The target is an NAD(P)-dependent oxidoreductase of the short-chain dehydrogenase/reductase (SDR) family, possibly just one domain of it. The site spans strands, neighbouring loops and helices, mixing hydrophobic side chains with several glutamates.

Target sequence: MTFPVLEGKVAIVTGAPMGMGESTAKLFAEAKAKVVIADFNEEKGCQVAEEIKAAGGEATFVKVDISNSEQVQEMVTFTVETYGKRVATQNMSTVT

The binder is a 112-residue nanobody, starting from: EVQLVESGGGLVQAGGSLRLSCVASGITLDHYIMAWYRQPPGNERDWVATILADFVRYADSVKGRFTVSRDNAKNTLYLQMNSLEPEDTATYYCWDRFNRIWGQGTLVTVSS

Predicted structure:
């Protein structure tokens, strides 16, 4: 159980289908952030999002090639420009 | 395999409204970063709006007049266009950023 210290924030998490990314996404949701799971693996990424929603959190999945730094950068830029300082990013991974 | 099919274009008078649809197949639309673009006659394509999850950004020229939404049950992206002006005349396209796929476009003509 966590306090809602991130209520009103948007958290972008990459690598969520992988151990630490999944745990991080769930902790952000427990803290009442809206979690955006950005990953290439649509099946597992959606599963994490649904698990968060089933636990009462807010989550959504977005398909992104996390090995493509351009796609990742565009997604982060879009979100920051839309929400400004209310955005947190976590577990961003870049594979060249 | 991925296809985007726009519809709902037509002739409308200035000040009027029109709703465009983009039906997707081969993807679950809600999982993708999608955009609307438009190409005025004789000009290049201009960005109109982008939707990522529940977040939408609009070009300054359409803010307050255009709204993007989705119907996940129909796998359809919408562009609601209000207070239309002659400069909104264009072929409107939906765009799948991940796959880099365009639809065929739907023509909107706004008359005075």
């Amino acid at each position: 159980m966590t306090f809602p210290v991130l209520e009103g924030k948007v958290a972008i998490v990459t690598g969520a289908p992988m151990g630490m990314g999944e745990s991080t996404a769930k902790l952000f949701a427990e803290a009442k952030a809206k979690v955006v799971i950005a990953d290439f693996n649509e099946e597992k990424g959606c599963q994490v999002a649904e698990e968060i929603k089933a636990a009462g959190g807010e989550a959504t999945f977005v398909k992104v090639d996390i090995s493509n730094s351009e796609q990742v950068q565009e997604m982060v830029t879009f979100t920051v420009e839309t929400y400004g300082k209310r955005v947190a990013t976590q577990n961003m991974s870049t594979v060249t | 395999e991925v296809q985007l099919v726009e519809s709902g274009g037509g002739l409308v008078q200035a000040g009027g409204s029109l709703r465009l649809s983009c039906v997707a197949s081969g993807i679950t639309l809600d999982h993708y970063i999608m955009a609307w673009y438009r190409q005025p006659p004789g000009n290049e394509r201009d960005w109109v709006a982008t939707i990522l999850a529940d977040f939408v950004r609009y070009a300054d020229s359409v803010k307050g007049r255009f709204t993007v939404s989705r119907d996940n049950a129909k796998n359809t992206l919408y562009l609601q266009m209000n207070s239309l002006e002659p400069e909104d005349t264009a072929t409107y396209y939906c765009w799948d950023r991940f796959n880099r796929i365009w639809g065929q476009g739907t023509l909107v003509t706004v008359s005075s």

Numbering runs sequentially along each chain rather than by an antibody scheme. All structures and outcomes here are computational predictions, untested by experiment. Each variant is built on, and compared with, the best design so far, and mutations are always in the binder.

At the start, the binder's CDR1 loop lies by target E42 and the strand running from T60 to K63. CDR2 covers the helical face bearing target M75, F78 and Y83, while CDR3 reaches target F40, D65 and E74.

What happens with Y32->F in CDR1 plus F55->Y and R57->Y in CDR2?

Result: The variant is far inferior by the score, and has no reliable predicted placement. Phenylalanine cannot keep Y32's hydrogen bond to target E42, tyrosine cannot keep R57's salt bridge to target E81, and position 55 brings a hydroxyl to a largely hydrophobic patch. Any of these could be responsible.

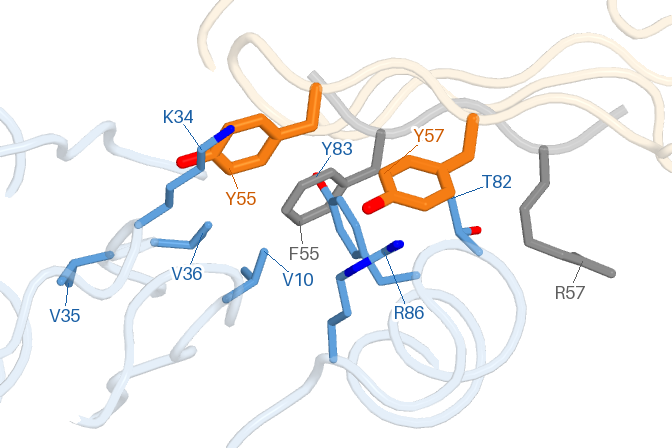
F55->Y and R57->Y near target V36, T82 and Y83, with old side chains gray, new ones orange and target residues blue. In every panel, a dashed line is a polar contact in that particular model; the text goes by what most predictions agree on, which may be fewer bonds.

How does R100->K in CDR3 compare?

Result: The score is essentially unchanged. Both residues are positively charged, and neither makes a persistent contact with the target. The starting design stays.

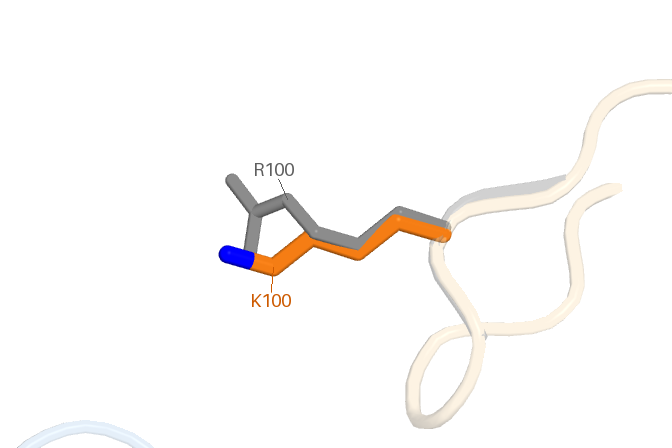
R100->K, with no target residue close enough to draw.

What about L52->I and R57->K in CDR2, with R97->I in CDR3?

Result: By the score this is far inferior, and its docking is uncertain. Isoleucine preserves the hydrophobic character of L52, which touches target V62, M75 and F78. However, R97's salt bridge to target E74 becomes impossible, and the shorter lysine may reach target E81 less well than R57.

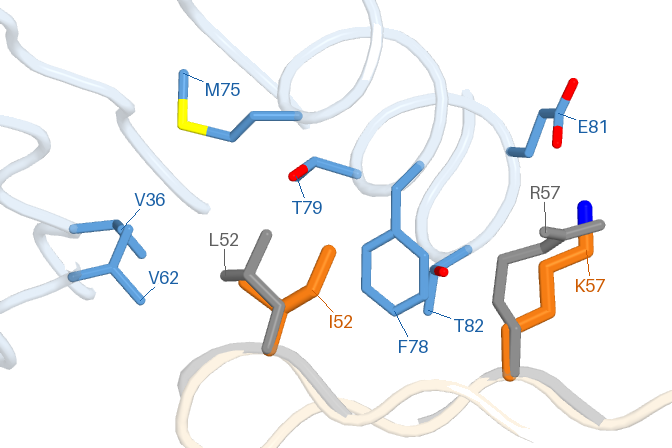
R57->K and L52->I laid onto the earlier design's pose, near target V62, M75, F78 and E81.

How does F55->H fare alone?

Result: It is inferior by the score, with no dependable binding geometry. F55 rests against target K34, V36, F78, T82 and Y83. A more polar ring probably suits this mostly nonpolar surface less well.

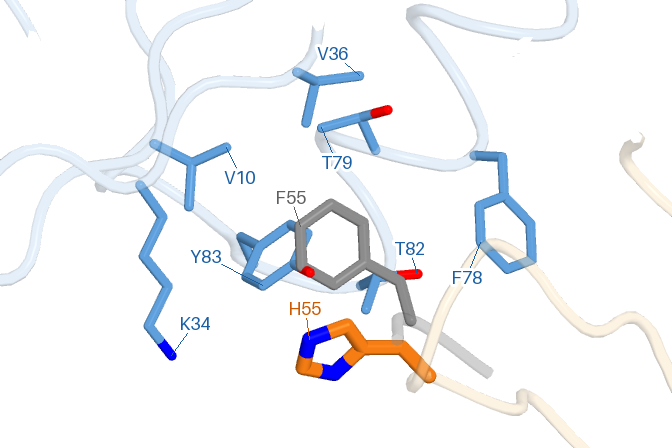
F55->H among target K34, V36, F78, T82 and Y83.

What follows from T28->D, V56->L and F98->L, one mutation in each CDR?

Result: The score marks this variant as inferior, and its position on the target is unresolved. T28 and V56 only graze target E42 and F78 respectively, whereas F98 lies against target F40, K63, V64 and D65. Losing that broad ring is a plausible cost, as is placing an aspartate near E42.

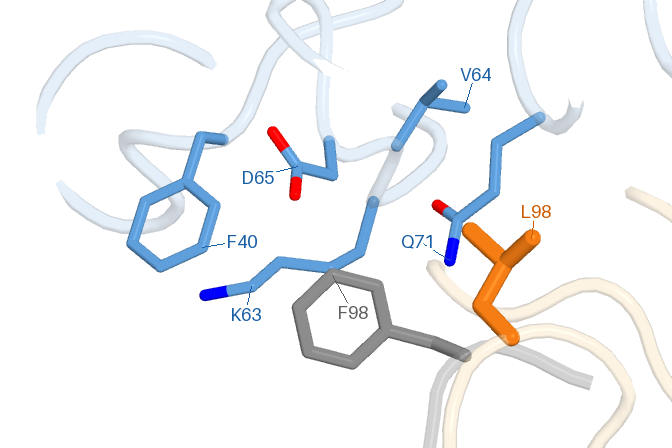
F98->L laid onto the earlier design's pose, near target F40, K63, V64 and D65.

Suppose CDR2 takes L52->S, V56->F and R57->M together?

Result: The combination is far inferior by the score and cannot be placed with confidence. Serine is too small to cover what L52 does, methionine has no charge for target E81, and phenylalanine adds bulk near target F78. Their effects cannot be separated.

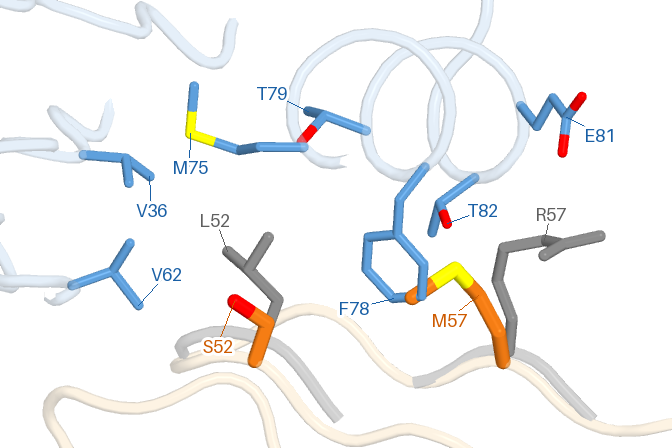
R57->M and L52->S laid onto the earlier design's pose, near target M75, F78 and E81.

What do L52->I and F55->A do as a pair?

Result: This variant is superior by the score and becomes the best design so far. I52 keeps leucine's contacts with target V62, M75 and F78. A55 retains only target F78 and Y83 from phenylalanine's patch, while binder R97 gains a contact with target Q71. A large ring at 55 is evidently dispensable, though the contacts do not clearly explain the gain. Both mutations carry forward.

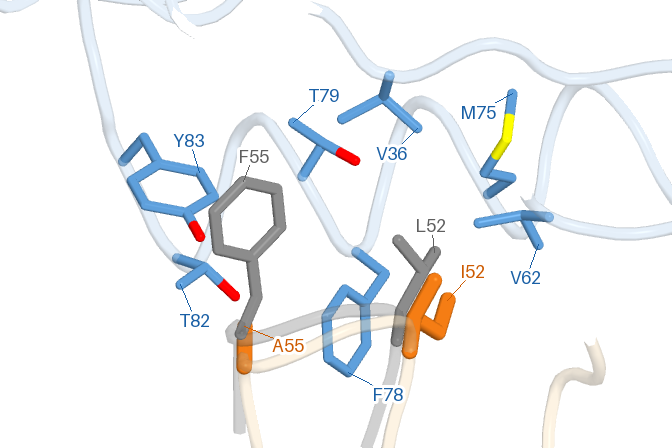
F55->A and L52->I beside target V62, M75, F78 and Y83.

How does the design respond to Y32->L, I52->Y and D54->P?

Result: It becomes far inferior by the score, with no trustworthy docking. Leucine cannot make Y32's hydrogen bond to target E42, and tyrosine may fit poorly among target V62, M75 and F78. Proline removes the charge behind D54's salt bridge to target K34 and restricts the CDR2 backbone.

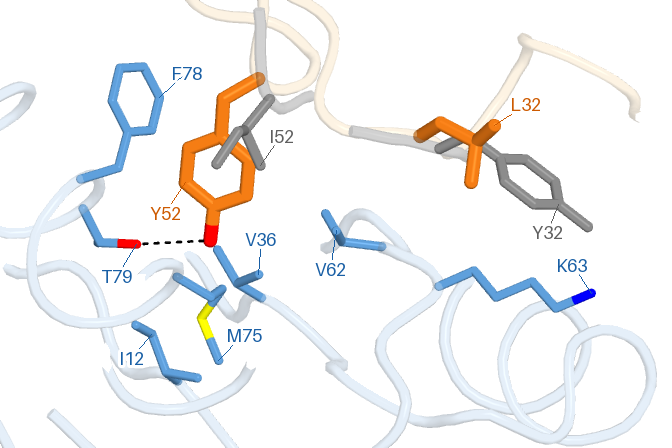
I52->Y and Y32->L near target V62, K63, M75 and F78.

What is the effect of D54->E, V56->A and R57->H in CDR2?

Result: The score puts this variant far below the best design so far, and its placement is unclear. E54 keeps its charge, and V56 has little contact to lose. R57, though, touches target F78 and engages both the side chain and backbone of target E81. Short, mostly neutral histidine is therefore a likely, but unproven, culprit.

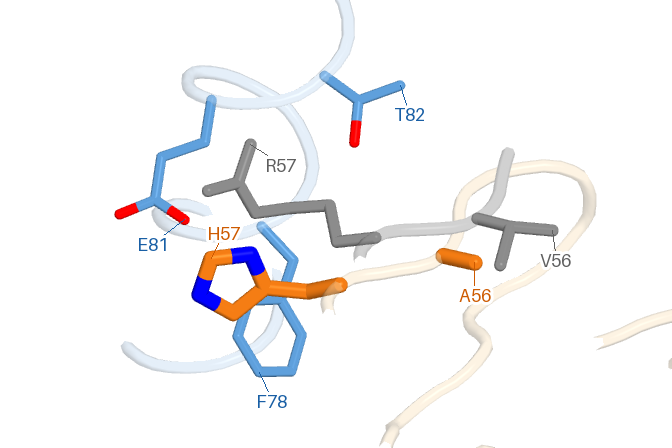
R57->H and V56->A near target F78, E81 and T82.

What if I52->R is the only mutation?

Result: Arginine is superior by the score and is carried forward. Isoleucine offers only nonpolar contact with target V62, M75 and F78. Arginine still lies against V62 and F78, and adds hydrogen bonds to target T79 and the backbone of M75. Its long stem and polar tip probably satisfy both sides of this site's chemistry. Elsewhere, binder D54 gains a hydrogen bond to target Y83, and binder R97 shifts its packing from target Q71 to E74.

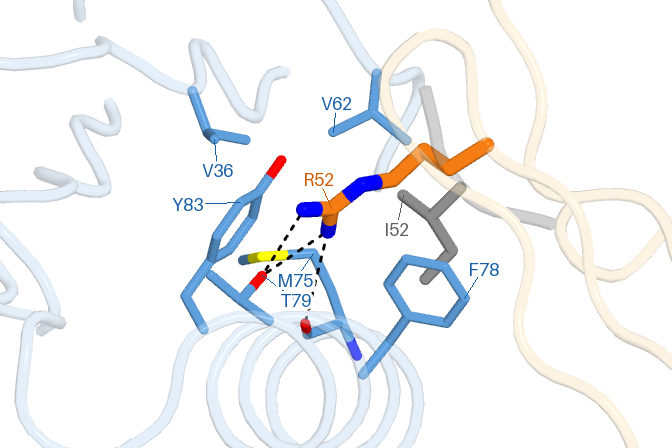
I52->R among target V62, M75, F78 and T79.

Where does I33->T in CDR1, with R97->G and F98->W in CDR3, leave the design?

Result: Far inferior by the score. I33 touches target V62 and M75, but threonine only brushes V62. Glycine gives up R97's packing and salt bridge with target E74. W98 keeps the contacts with target F40, K63, V64 and D65, but loses a backbone hydrogen bond to target Q71. Binder R52 also trades its hydrogen bonds to target M75 and T79 for a salt bridge to E74, suggesting a wider rearrangement.

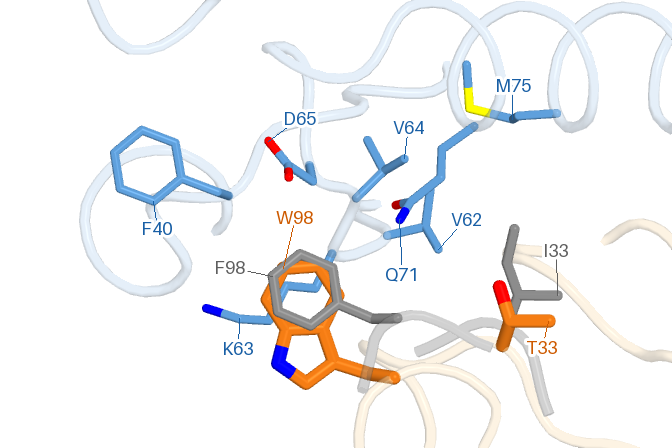
F98->W and I33->T near target F40, V62, Q71 and M75.

How do T50->M, D54->L and A55->Q perform in CDR2?

Result: By the score they are far inferior. M50 meets target F78 as threonine does. L54 adds target V36 and now bonds to target Y83 through its backbone, while Q55 extends beyond F78 to target T82 and Y83. Binder A53 loses target T60. The added contacts bring no benefit, perhaps because larger side chains crowd the loop.

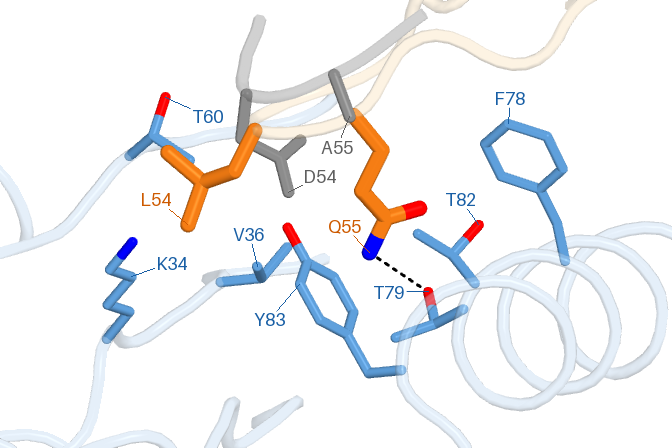
A55->Q and D54->L near target V36, T60, F78, T82 and Y83.

What comes of T28->Q in CDR1 and D54->Q in CDR2?

Result: The pair proves far inferior by the score. Neither glutamine holds a lasting contact, so D54's contact with target T60 and hydrogen bond to target Y83 disappear, along with T28's slight touch on target E42. Binder Y32 also loses packing against E42, and binder R57 its bond to the backbone of target E81. The short aspartate may help seat CDR2.

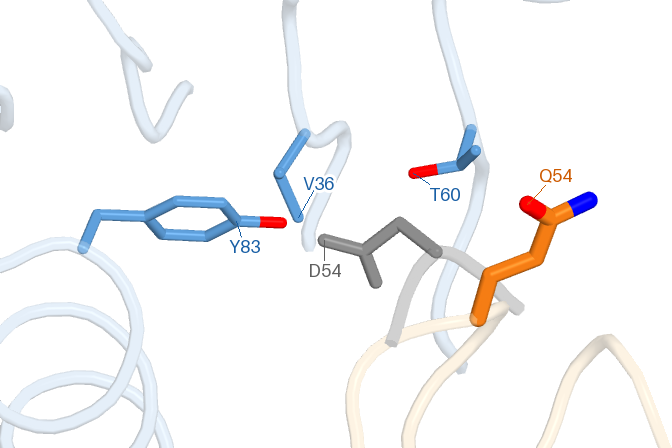
D54->Q near target V36, T60 and Y83.

What happens when CDR3 takes R97->F and F98->D?

Result: The score is far inferior, and no clear docking emerges. F97 cannot form R97's salt bridge to target E74. D98 replaces a well-packed ring with a negative charge near target D65, which may cause repulsion.

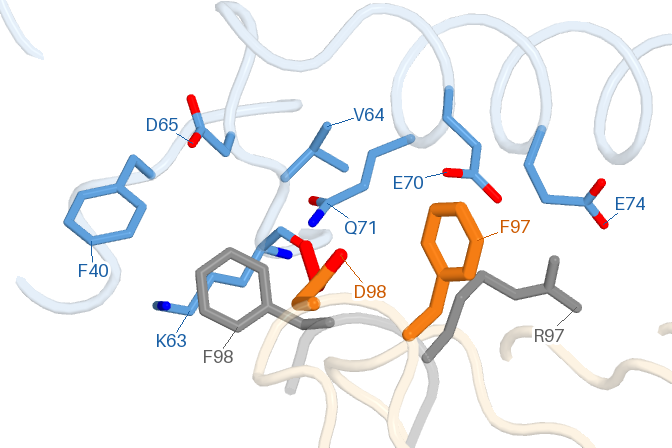
F98->D and R97->F near target F40, D65, Q71 and E74.

How does I33->M in CDR1 work alongside R97->Y and R100->K in CDR3?

Result: The variant is superior by the score, and all three mutations are kept. M33 leaves target V62, retains M75 and reaches E74 and F78 along the helix. Y97 still rests against target E74, without a salt bridge. R100 by now pairs with target E70, and K100 pairs with both E70 and E74. Lysine may thus take over the charge pairing from position 97, although no single mutation can be credited.

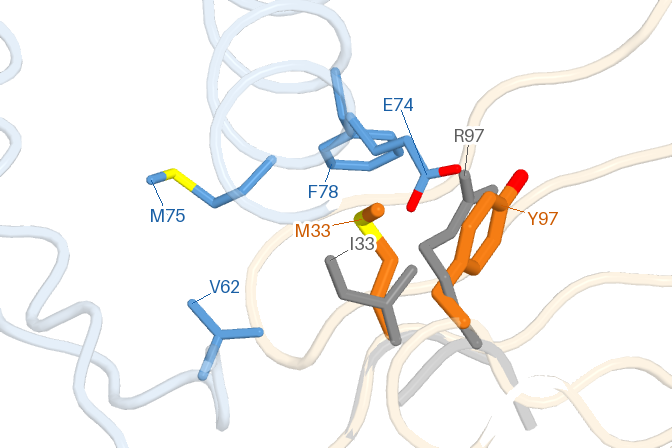
I33->M and R97->Y near target V62, E74, M75 and F78.

What does A53->W do in CDR2?

Result: Tryptophan is far inferior by the score. It adds target A59 to alanine's contact with target T60, but binder R52 now bonds to T60 instead of target T79 and the M75 backbone. The bulky ring probably shifts the loop, pulling the arginine from its partners.

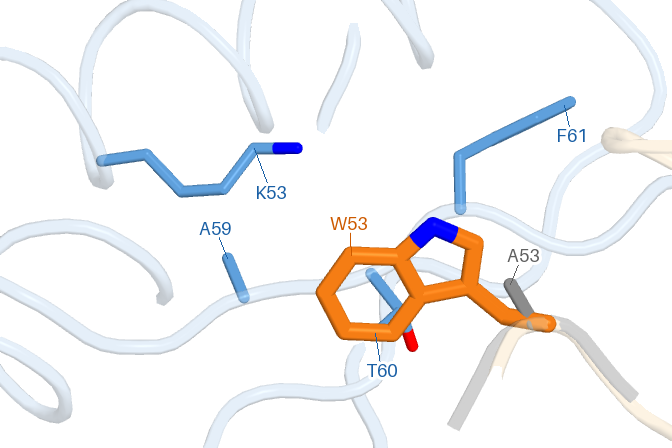
A53->W near target A59, T60 and F61.

How do H31->N in CDR1 and T50->L and A55->V in CDR2 compare?

Result: Together they are far inferior by the score. N31 keeps histidine's hydrogen bonds to target E42 and the K63 backbone, and its contact with target F61, but loses target C46. L50 still meets target F78, and V55 adds target T82. Binder K100 loses its salt bridge to target E70. These modest changes do not fully explain so large a drop.

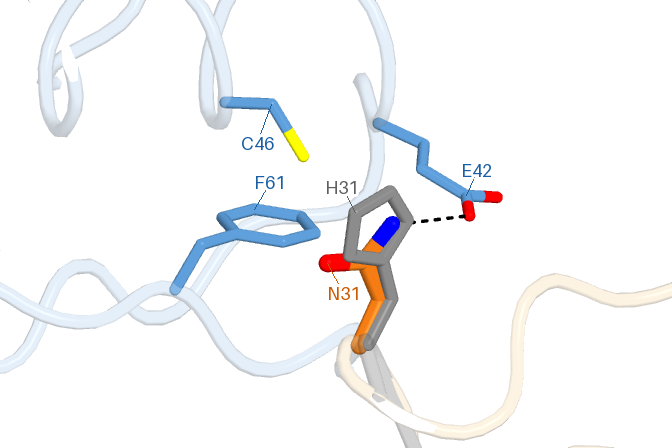
H31->N beside target E42, C46 and F61.

The best design overall carries I33->M, L52->R, F55->A, R97->Y and R100->K. It is far superior to the start by the score, and its interface is predicted with confidence.

Final sequence: EVQLVESGGGLVQAGGSLRLSCVASGITLDHYMMAWYRQPPGNERDWVATIRADAVRYADSVKGRFTVSRDNAKNTLYLQMNSLEPEDTATYYCWDYFNKIWGQGTLVTVSS

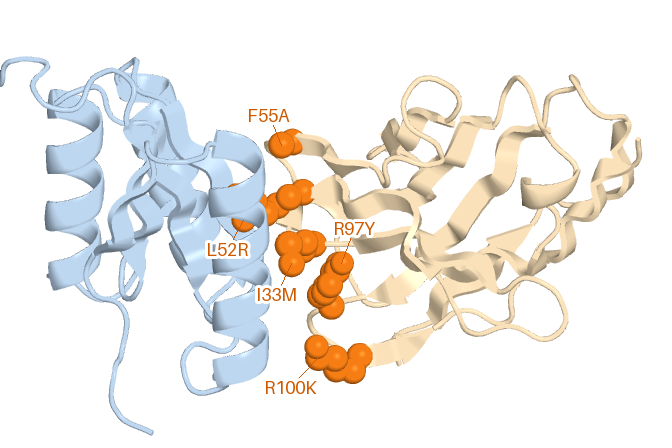
The final complex, with the target pale blue, the binder pale orange and side chains that differ from the start as orange spheres.

For this target, the predictions favor surrounding its F78 with binder M33, T50, R52, A55 and R57. The clearest single gain is arginine at 52, whose stem covers nonpolar surface while it hydrogen-bonds to target T79 and the M75 backbone. The neighbouring CDR2 turn appears to prefer compact residues: alanine at 53 and 55, and aspartate at 54 for target Y83.

The target's glutamates favor positive or hydrogen-bonding partners: binder R57 for E81, K100 for E70 and E74, and H31 and Y32 for E42. Position 97 can be aromatic, at least alongside M33 and K100, and binder F98 supplies a ring for the loops around target F40 and V64.

The predictions argue most directly against tryptophan at 53 and histidine at 55. Replacing Y32, D54, R57 or F98 also accompanies a loss every time, though always with other mutations. Extra contacts from larger side chains are not enough, especially when existing hydrogen bonds are given up.